The target is a UPF0113 domain-containing protein from Staphylothermus.

Target sequence: MSIKHKLKISFGKLSRKHKDSLFSYVRNILGVDPIKYLSNDLYYVCLNRNCFISNGAGKYYRLTMLYKGVWIGVIIDNKPYLSPEIYEKIYHDIGTYRAAIIVGEKGVKNFLYGNDVLEQSIIAEYPPLDQPVAVIDNLDGKVIGVAKRWDVRGKIYRNIYDLGIFLRIWG

Starting nanobody, numbered sequentially along the chain rather than by an antibody scheme: QVQLQESGGGLVQAGGSLRLSCAASGNISSFYFVGWYRQAPGKEREFVAAILSYDITLYADSVKGRFTISRDNAKNTVYLQMNSLKPEDTAVYYCASDFGRYWGQGTQVTVSS

Predicted complex (target, then binder):
Amino acid sequence: MSIKHKLKISFGKLSRKHKDSLFSYVRNILGVDPIKYLSNDLYYVCLNRNCFISNGAGKYYRLTMLYKGVWIGVIIDNKPYLSPEIYEKIYHDIGTYRAAIIVGEKGVKNFLYGNDVLEQSIIAEYPPLDQPVAVIDNLDGKVIGVAKRWDVRGKIYRNIYDLGIFLRIWG
Amino acid sequence: QVQLQESGGGLVQAGGSLRLSCAASGNISSFYFVGWYRQAPGKEREFVAAILSYDITLYADSVKGRFTISRDNAKNTVYLQMNSLKPEDTAVYYCASDFGRYWGQGTQVTVSS
Repeated sequence: MSIKHKLKISFGKLSRKHKDSLFSYVRNILGVDPIKYLSNDLYYVCLNRNCFISNGAGKYYRLTMLYKGVWIGVIIDNKPYLSPEIYEKIYHDIGTYRAAIIVGEKGVKNFLYGNDVLEQSIIAEYPPLDQPVAVIDNLDGKVIGVAKRWDVRGKIYRNIYDLGIFLRIWG
Repeated sequence: QVQLQESGGGLVQAGGSLRLSCAASGNISSFYFVGWYRQAPGKEREFVAAILSYDITLYADSVKGRFTISRDNAKNTVYLQMNSLKPEDTAVYYCASDFGRYWGQGTQVTVSS
């Protein structure tokens, strides 16, 4: 019964606090105009405590997760983070990475199972690194989630979210 | 606009096998993931299986060991091999991508006792 607990779904307009946090991150950490990549009107749909953020208004869809518009971000532990799609659009436009780590195959596989990124898996780091970073697959340049550096002996980036997290919640 | 089309459903006896296909109009390797969901009469739609980068796979507990999801990027298709089918597997099976952003129309699987 534990993993089959009923899915609690909620939705609404993204709070000003969360919107401002995303805008500030894009402007100050990634160094680009947030209006180009984000929308003034942002909405959330939560599956229990974890949420999608998008720019398409819509009602709760018990059988679907993303509905209209662009996948803007997620909310994990009441903090907003950019989606892989938004990171990739920014990196494509500026021709480089910022706030990012490049990870090798073993690290990618472990990360997609929900594990942290360990130092031996890191191929490259793109500052700033004291902020949430995009985790990038070295093979194809895709963003597969977000991590945050844990300042202990050796470089470890704690998994904030990865592409598999919402699939594990559904199951 | 991405379109997904399921095929391969049908009527099969318990213990039998079927292979479902999900063909995509866009490059299937560009999706963050592709998955299968099913909806039985009178029940809510439920997750069945998904395939991610590096062919990492996830399965619902009810199908582990019996179902296998796979991908053929050259054919732009995701497959669901369903073995040891049970009457409880009877449902409409839907292919979906990127957290339900794109859905197919569904294919019926009926498992007779």

All structures and changes in binding described here are predictions from a computational model, not measurements.

## Variant 1: L52->I

The first swap is L52->I, in the binder's CDR2, where the leucine rests against the target's L163 and L167. Compared with the starting design, which serves as the reference, predicted affinity decreases.

The model cannot place this variant on the target with confidence, so there are no new contacts to interpret. Isoleucine is as hydrophobic as leucine but branches closer to the backbone, which suggests that shape matters here. L52 stays.

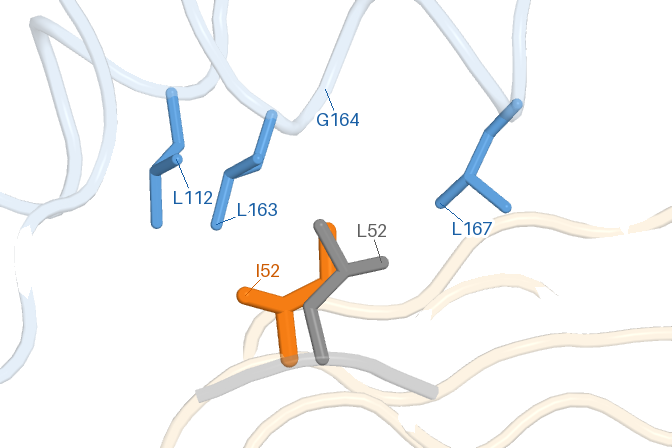
L52->I near the target's L163 and L167, with the old side chain in gray, the new one in orange and target residues in blue. Only one of the repeated predictions is pictured each time, with dashes for its possible hydrogen bonds; the description keeps to bonds found in a majority of the models.

## Variant 2: Y32->M

Y32->M changes a CDR1 tyrosine that packs against the target's P84, E88 and L163 and hydrogen-bonds to E88 and the backbone of E85. This variant is less likely to bind, by the model.

Again no reliable pose emerges. Methionine offers a flexible, nonpolar chain with neither a ring nor a hydroxyl, so it probably cannot supply the same combination of packing and hydrogen bonding. The swap is dropped.

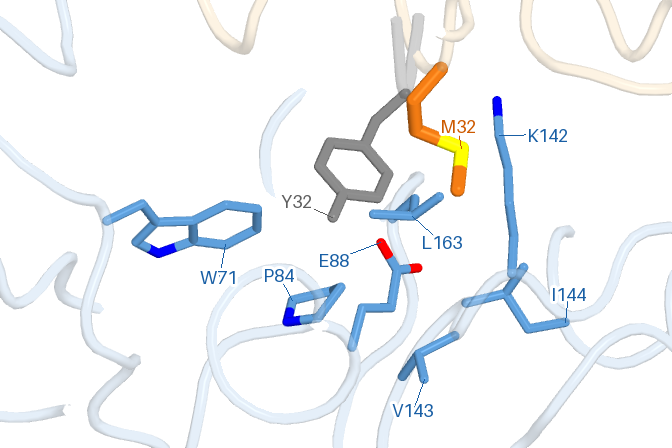
Y32->M, with the variant laid onto the earlier design's pose, near the target's P84, E88 and L163.

## Variant 3: Y32->L

Y32->L replaces the same tyrosine, with its contacts to the target's P84, E85, E88 and L163. Predicted affinity decreases, and the reference keeps Y32.

The binding geometry is uncertain here too. With both methionine and leucine falling short, hydrophobicity alone seems insufficient at this partly polar site. These variants cannot tell us whether the ring or the hydroxyl matters more, since each removes both.

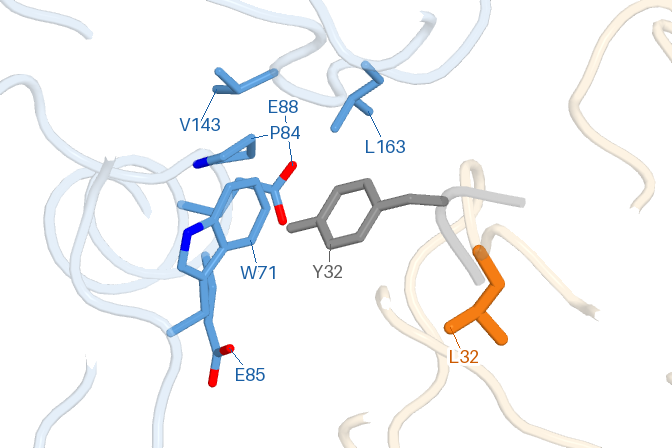
Y32->L beside the target's P84, E85, E88 and L163.

## Variant 4: S53->R

In CDR2, S53->R replaces a small serine that only grazes the target's L112. Predicted affinity increases sharply, and this variant becomes the reference.

The arginine forms salt bridges with the target's D137 and D140 and packs against L112, D137 and I144. Elsewhere, the binder's F99 picks up the target's Y67. The likely explanation is that arginine suits both parts of this site: its long stem lies along nonpolar side chains, while its positive tip reaches two carboxylates that serine leaves unused.

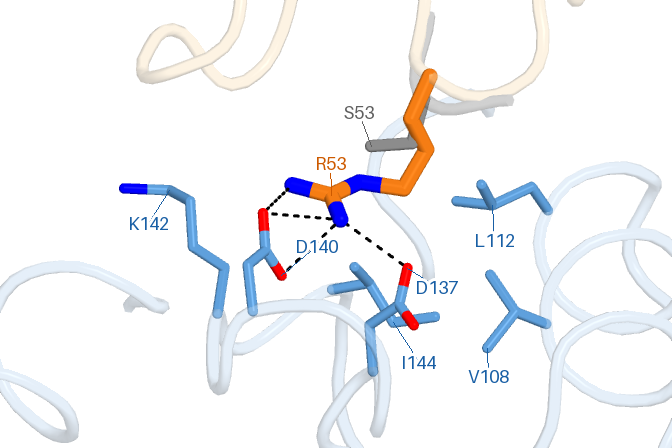
S53->R among the target's L112, D137, D140 and I144.

## Variant 5: R53->Y

R53->Y exchanges that arginine, with its two salt bridges and its packing on the target's L112, D137 and I144, for an aromatic residue. By the model, the variant is far less likely to bind.

Tyrosine hydrogen-bonds to both target aspartates and packs against D137 and I144, but it lacks the charge and misses L112. The binder's CDR1 also loses some contacts, including hydrogen bonds from S30 to the target's K142 and from Y32 to the backbone of E85. Neutral hydrogen bonds appear to be a poor substitute for salt bridges at this acidic patch, so R53 remains.

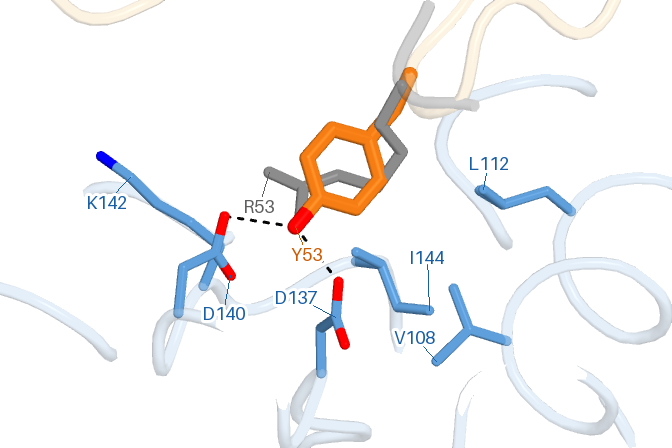
R53->Y with the target's L112, D137, D140 and I144.

## Variant 6: L58->F

Further along CDR2, L58->F alters a leucine whose only packing partner is the target's L167. The model rates this variant more likely to bind, and it takes over as the reference.

Phenylalanine keeps L167 and adds the target's Y113, G164 and R168, while the binder's L52 gains contact with L112. The broad, flat ring probably covers surface that leucine leaves open, joining two helical stretches of the target in one packed patch.

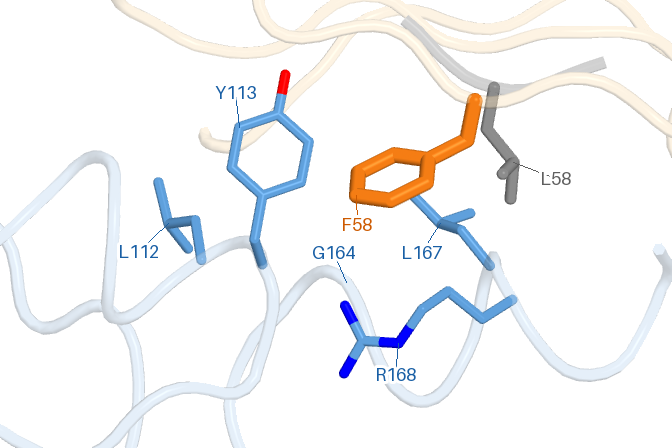
L58->F next to the target's Y113, G164, L167 and R168.

## Variant 7: I56->V

I56->V removes one carbon from a CDR2 side chain that sits against the target's K109, L112 and Y113. Predicted affinity increases, so V56 joins R53 and F58 in the reference.

Valine touches the same three residues, and its own contacts therefore do not explain the gain. The differences are next door: the backbone of the binder's T57 now hydrogen-bonds to the target's Y113, and the binder's R53 trades packing on I144 for V108. A smaller side chain may let the loop settle more comfortably against the helix.

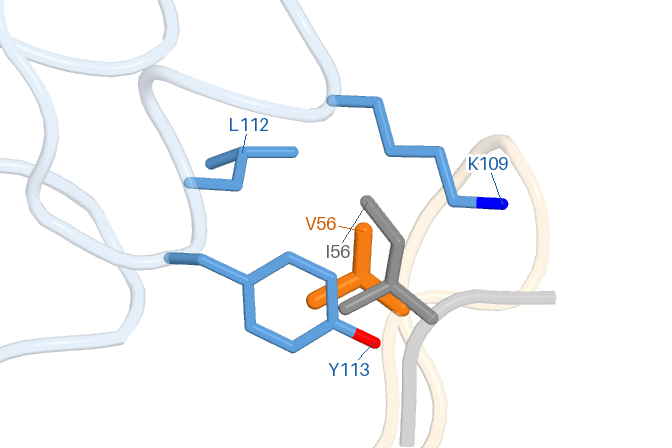
I56->V against the target's K109, L112 and Y113.

## Variant 8: R53->E

R53->E reverses the charge at position 53. In the reference, the arginine pairs with the target's D137 and D140 and packs against V108, L112, D137 and K142. The result is a large decrease in predicted affinity, and the swap is discarded.

Glutamate loses those interactions and places a negative charge close to both aspartates, where repulsion is expected. Serine, tyrosine and glutamate all fare much worse than arginine, which points to a need for positive charge with enough reach.

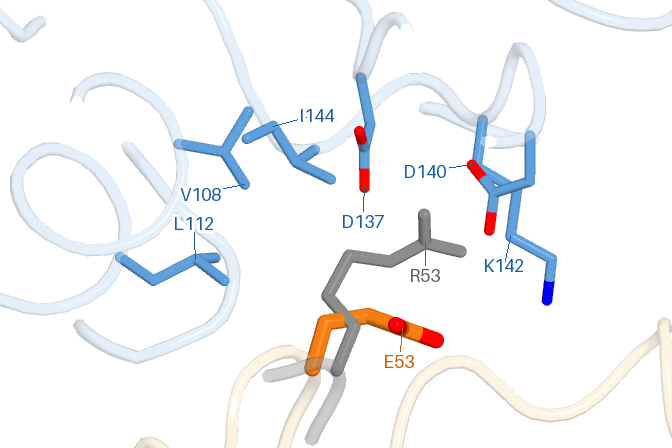
R53->E near the target's D137, D140 and K142.

## Variant 9: G100->S

In CDR3, G100->S adds a side chain to a glycine that makes only glancing contact with the target's T64 and M65. Predicted affinity is essentially unchanged, and the reference keeps glycine.

The serine hydrogen-bonds to the backbone of the target's T64. Such a bond may be worth little if both partners must give up bonds to water to form it.

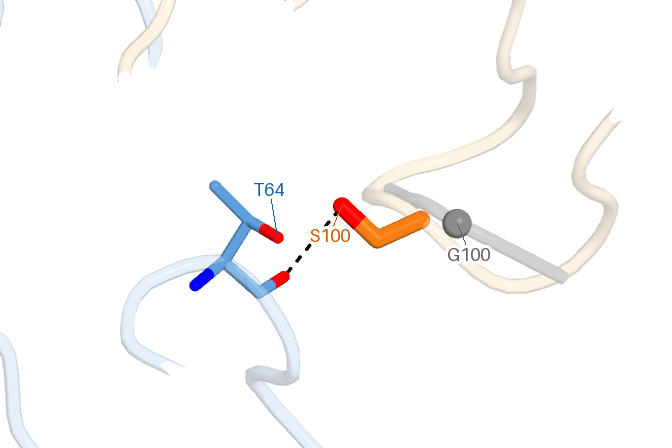
G100->S beside the target's T64.

## Variant 10: D98->L

D98->L puts a nonpolar residue in place of a CDR3 aspartate that brushes the target's Y67. The variant is less likely to bind, according to the model, and is set aside.

Leucine only skims the target's W71. The binder's R101 gains a hydrogen bond to the backbone of the target's G69, but CDR1 loosens: S30 loses its bond to the target's K142, and Y32 loses packing on P84 and its bond to the E85 backbone. The contacts at position 98 explain little, so the aspartate may act indirectly by supporting the binder's loops.

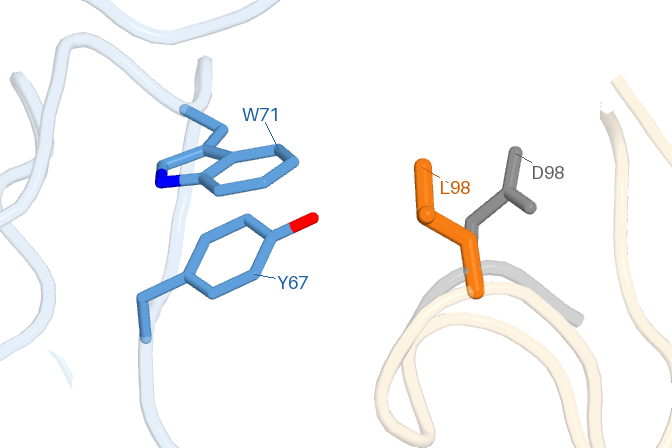
D98->L near the target's Y67 and W71.

## Variant 11: Y54->R

Y54->R returns to CDR2, where the tyrosine packs against the target's E105, V108, D137 and L139 and hydrogen-bonds to D137. By the model, the variant is about as likely to bind as the reference, which retains Y54.

Arginine forms salt bridges with the target's E105 and D137, hydrogen-bonds to N138, and packs against E105, V108 and K109. The new polar interactions plausibly just offset the loss of the ring and its contact with L139. Adding salt bridges does not guarantee a gain when the old residue already fits well.

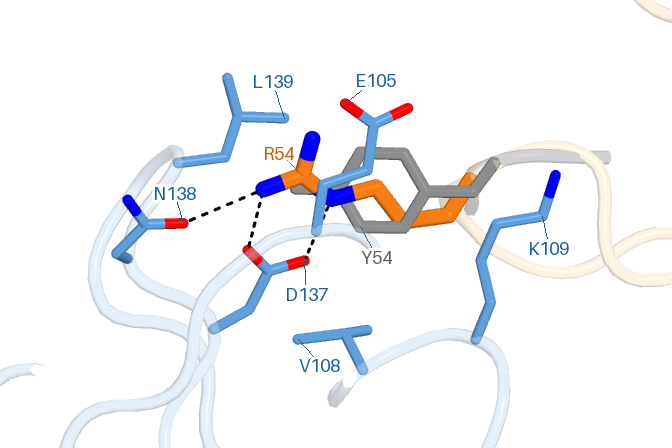
Y54->R among the target's E105, V108, K109, D137 and N138.

## Variant 12: Y54->N

Y54->N replaces the same tyrosine, which spans the target's surface from E105 and V108 to D137 and L139. Predicted affinity decreases steeply, so the tyrosine stays.

Asparagine hydrogen-bonds to the backbone of the target's E105 and packs against V108 and K109, but no longer touches D137 or L139. Tyrosine and arginine both reach D137, so length, together with a group that can bond to that carboxylate, is probably what this position needs.

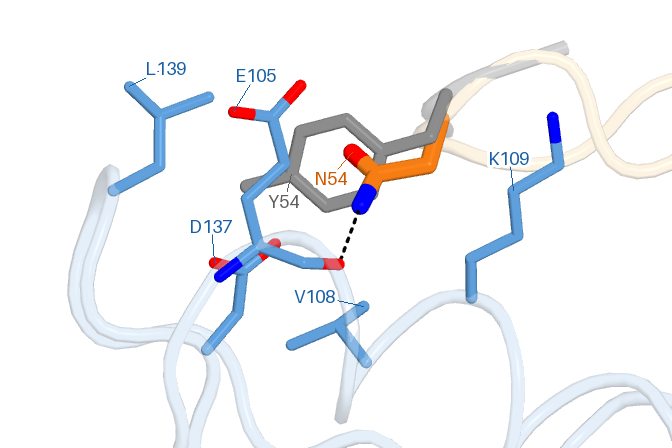
Y54->N with the target's E105, V108, K109 and D137.

## Variant 13: Y59->P

At the end of CDR2, Y59->P changes a tyrosine that has only marginal contact with the target's G171. Predicted affinity holds about steady, and the swap is not carried forward.

Proline makes the same faint contact. The position seems too peripheral for even this drastic change to matter to the modelled interface, though that says little about its effect on the nanobody's stability.

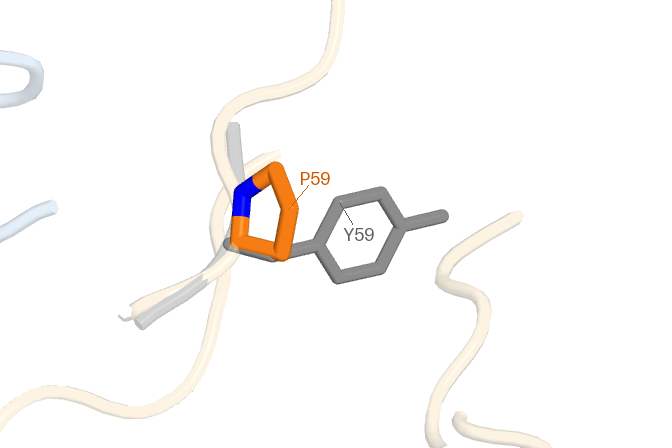
Y59->P, with no target residue close enough to be drawn.

## Variant 14: R101->L

R101->L replaces a CDR3 arginine that forms a salt bridge with the target's E85. The model finds the variant neither more nor less likely to bind, and R101 is kept.

Leucine makes no consistent contact with the target, and the binder's Y32 loses its bond to the backbone of the target's E85, while the binder's K64 gains contact with the target's G171. The salt bridge appears dispensable, perhaps because it lacks the surrounding packing that the binder's R53 enjoys.

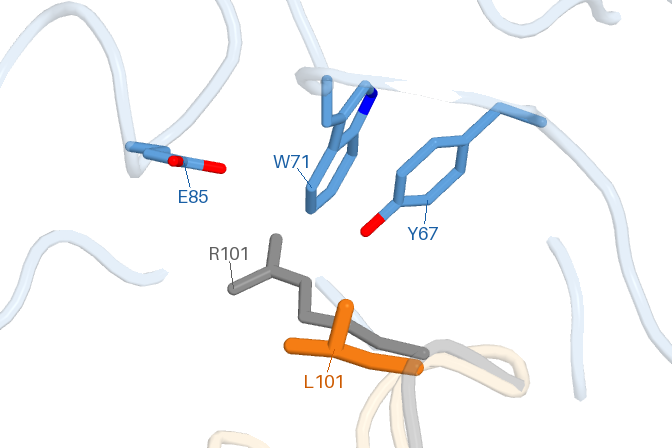
R101->L near the target's Y67, W71 and E85.

## Variant 15: F33->W

In CDR1, F33->W enlarges a ring that rests on the target's L167. There is no appreciable change in predicted affinity, so the reference keeps F33.

Tryptophan also packs against L167 and finds no additional partner. Elsewhere, the binder's F99 gains a backbone hydrogen bond to the target's L66 and the binder's R101 contacts the target's Y67, while the binder's Y32 loses packing on the target's E88. The extra bulk seems tolerated but covers nothing new.

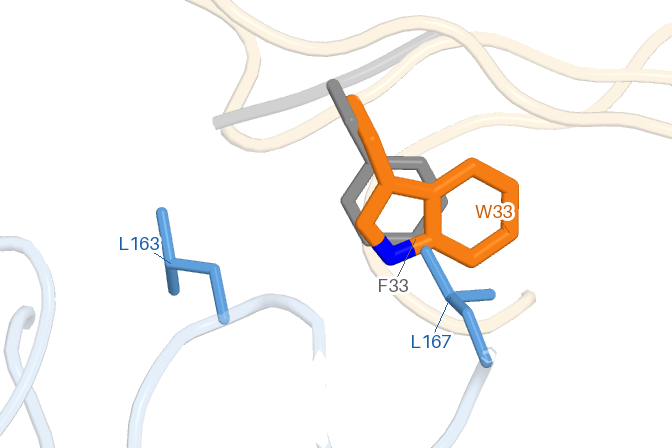
F33->W beside the target's L163 and L167.

## What this target wants from a binder

The best design is variant 7, which carries S53->R, L58->F and I56->V. Its predicted affinity is far higher than that of the starting design, and its interface is modelled with confidence.

Final sequence: QVQLQESGGGLVQAGGSLRLSCAASGNISSFYFVGWYRQAPGKEREFVAAILRYDVTFYADSVKGRFTISRDNAKNTVYLQMNSLKPEDTAVYYCASDFGRYWGQGTQVTVSS

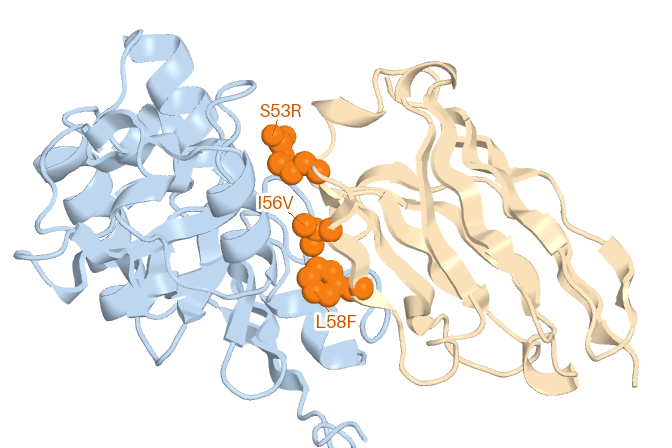
The whole final complex, with the target in pale blue, the binder in pale orange and the side chains that differ from the start as orange spheres.

The predictions favor a CDR2 that serves both the target's acidic patch and its nonpolar helical surface. At binder position 53, they favor arginine, long and positive enough to pair with the target's D137 and D140. Position 54 needs a long side chain that also bonds to D137, and either tyrosine or arginine serves. For packing around the target's L112, Y113, L163 and L167, the model prefers leucine at 52, a compact valine at 56 and phenylalanine at 58.

Outside CDR2, it favors keeping the binder's Y32 against the target's P84, E85 and E88, and keeping D98 despite its scant direct contact. The binder's F47 and F99 also pack against the target's nonpolar and aromatic residues, but their importance is untested. Binder positions 33, 59, 100 and 101 each tolerate the one swap tried, without a predicted gain.

The changes to avoid, by the model, are above all a negative or neutral residue at 53 and a short side chain at 54, followed by aliphatic replacements for Y32, isoleucine at 52 and leucine at 98.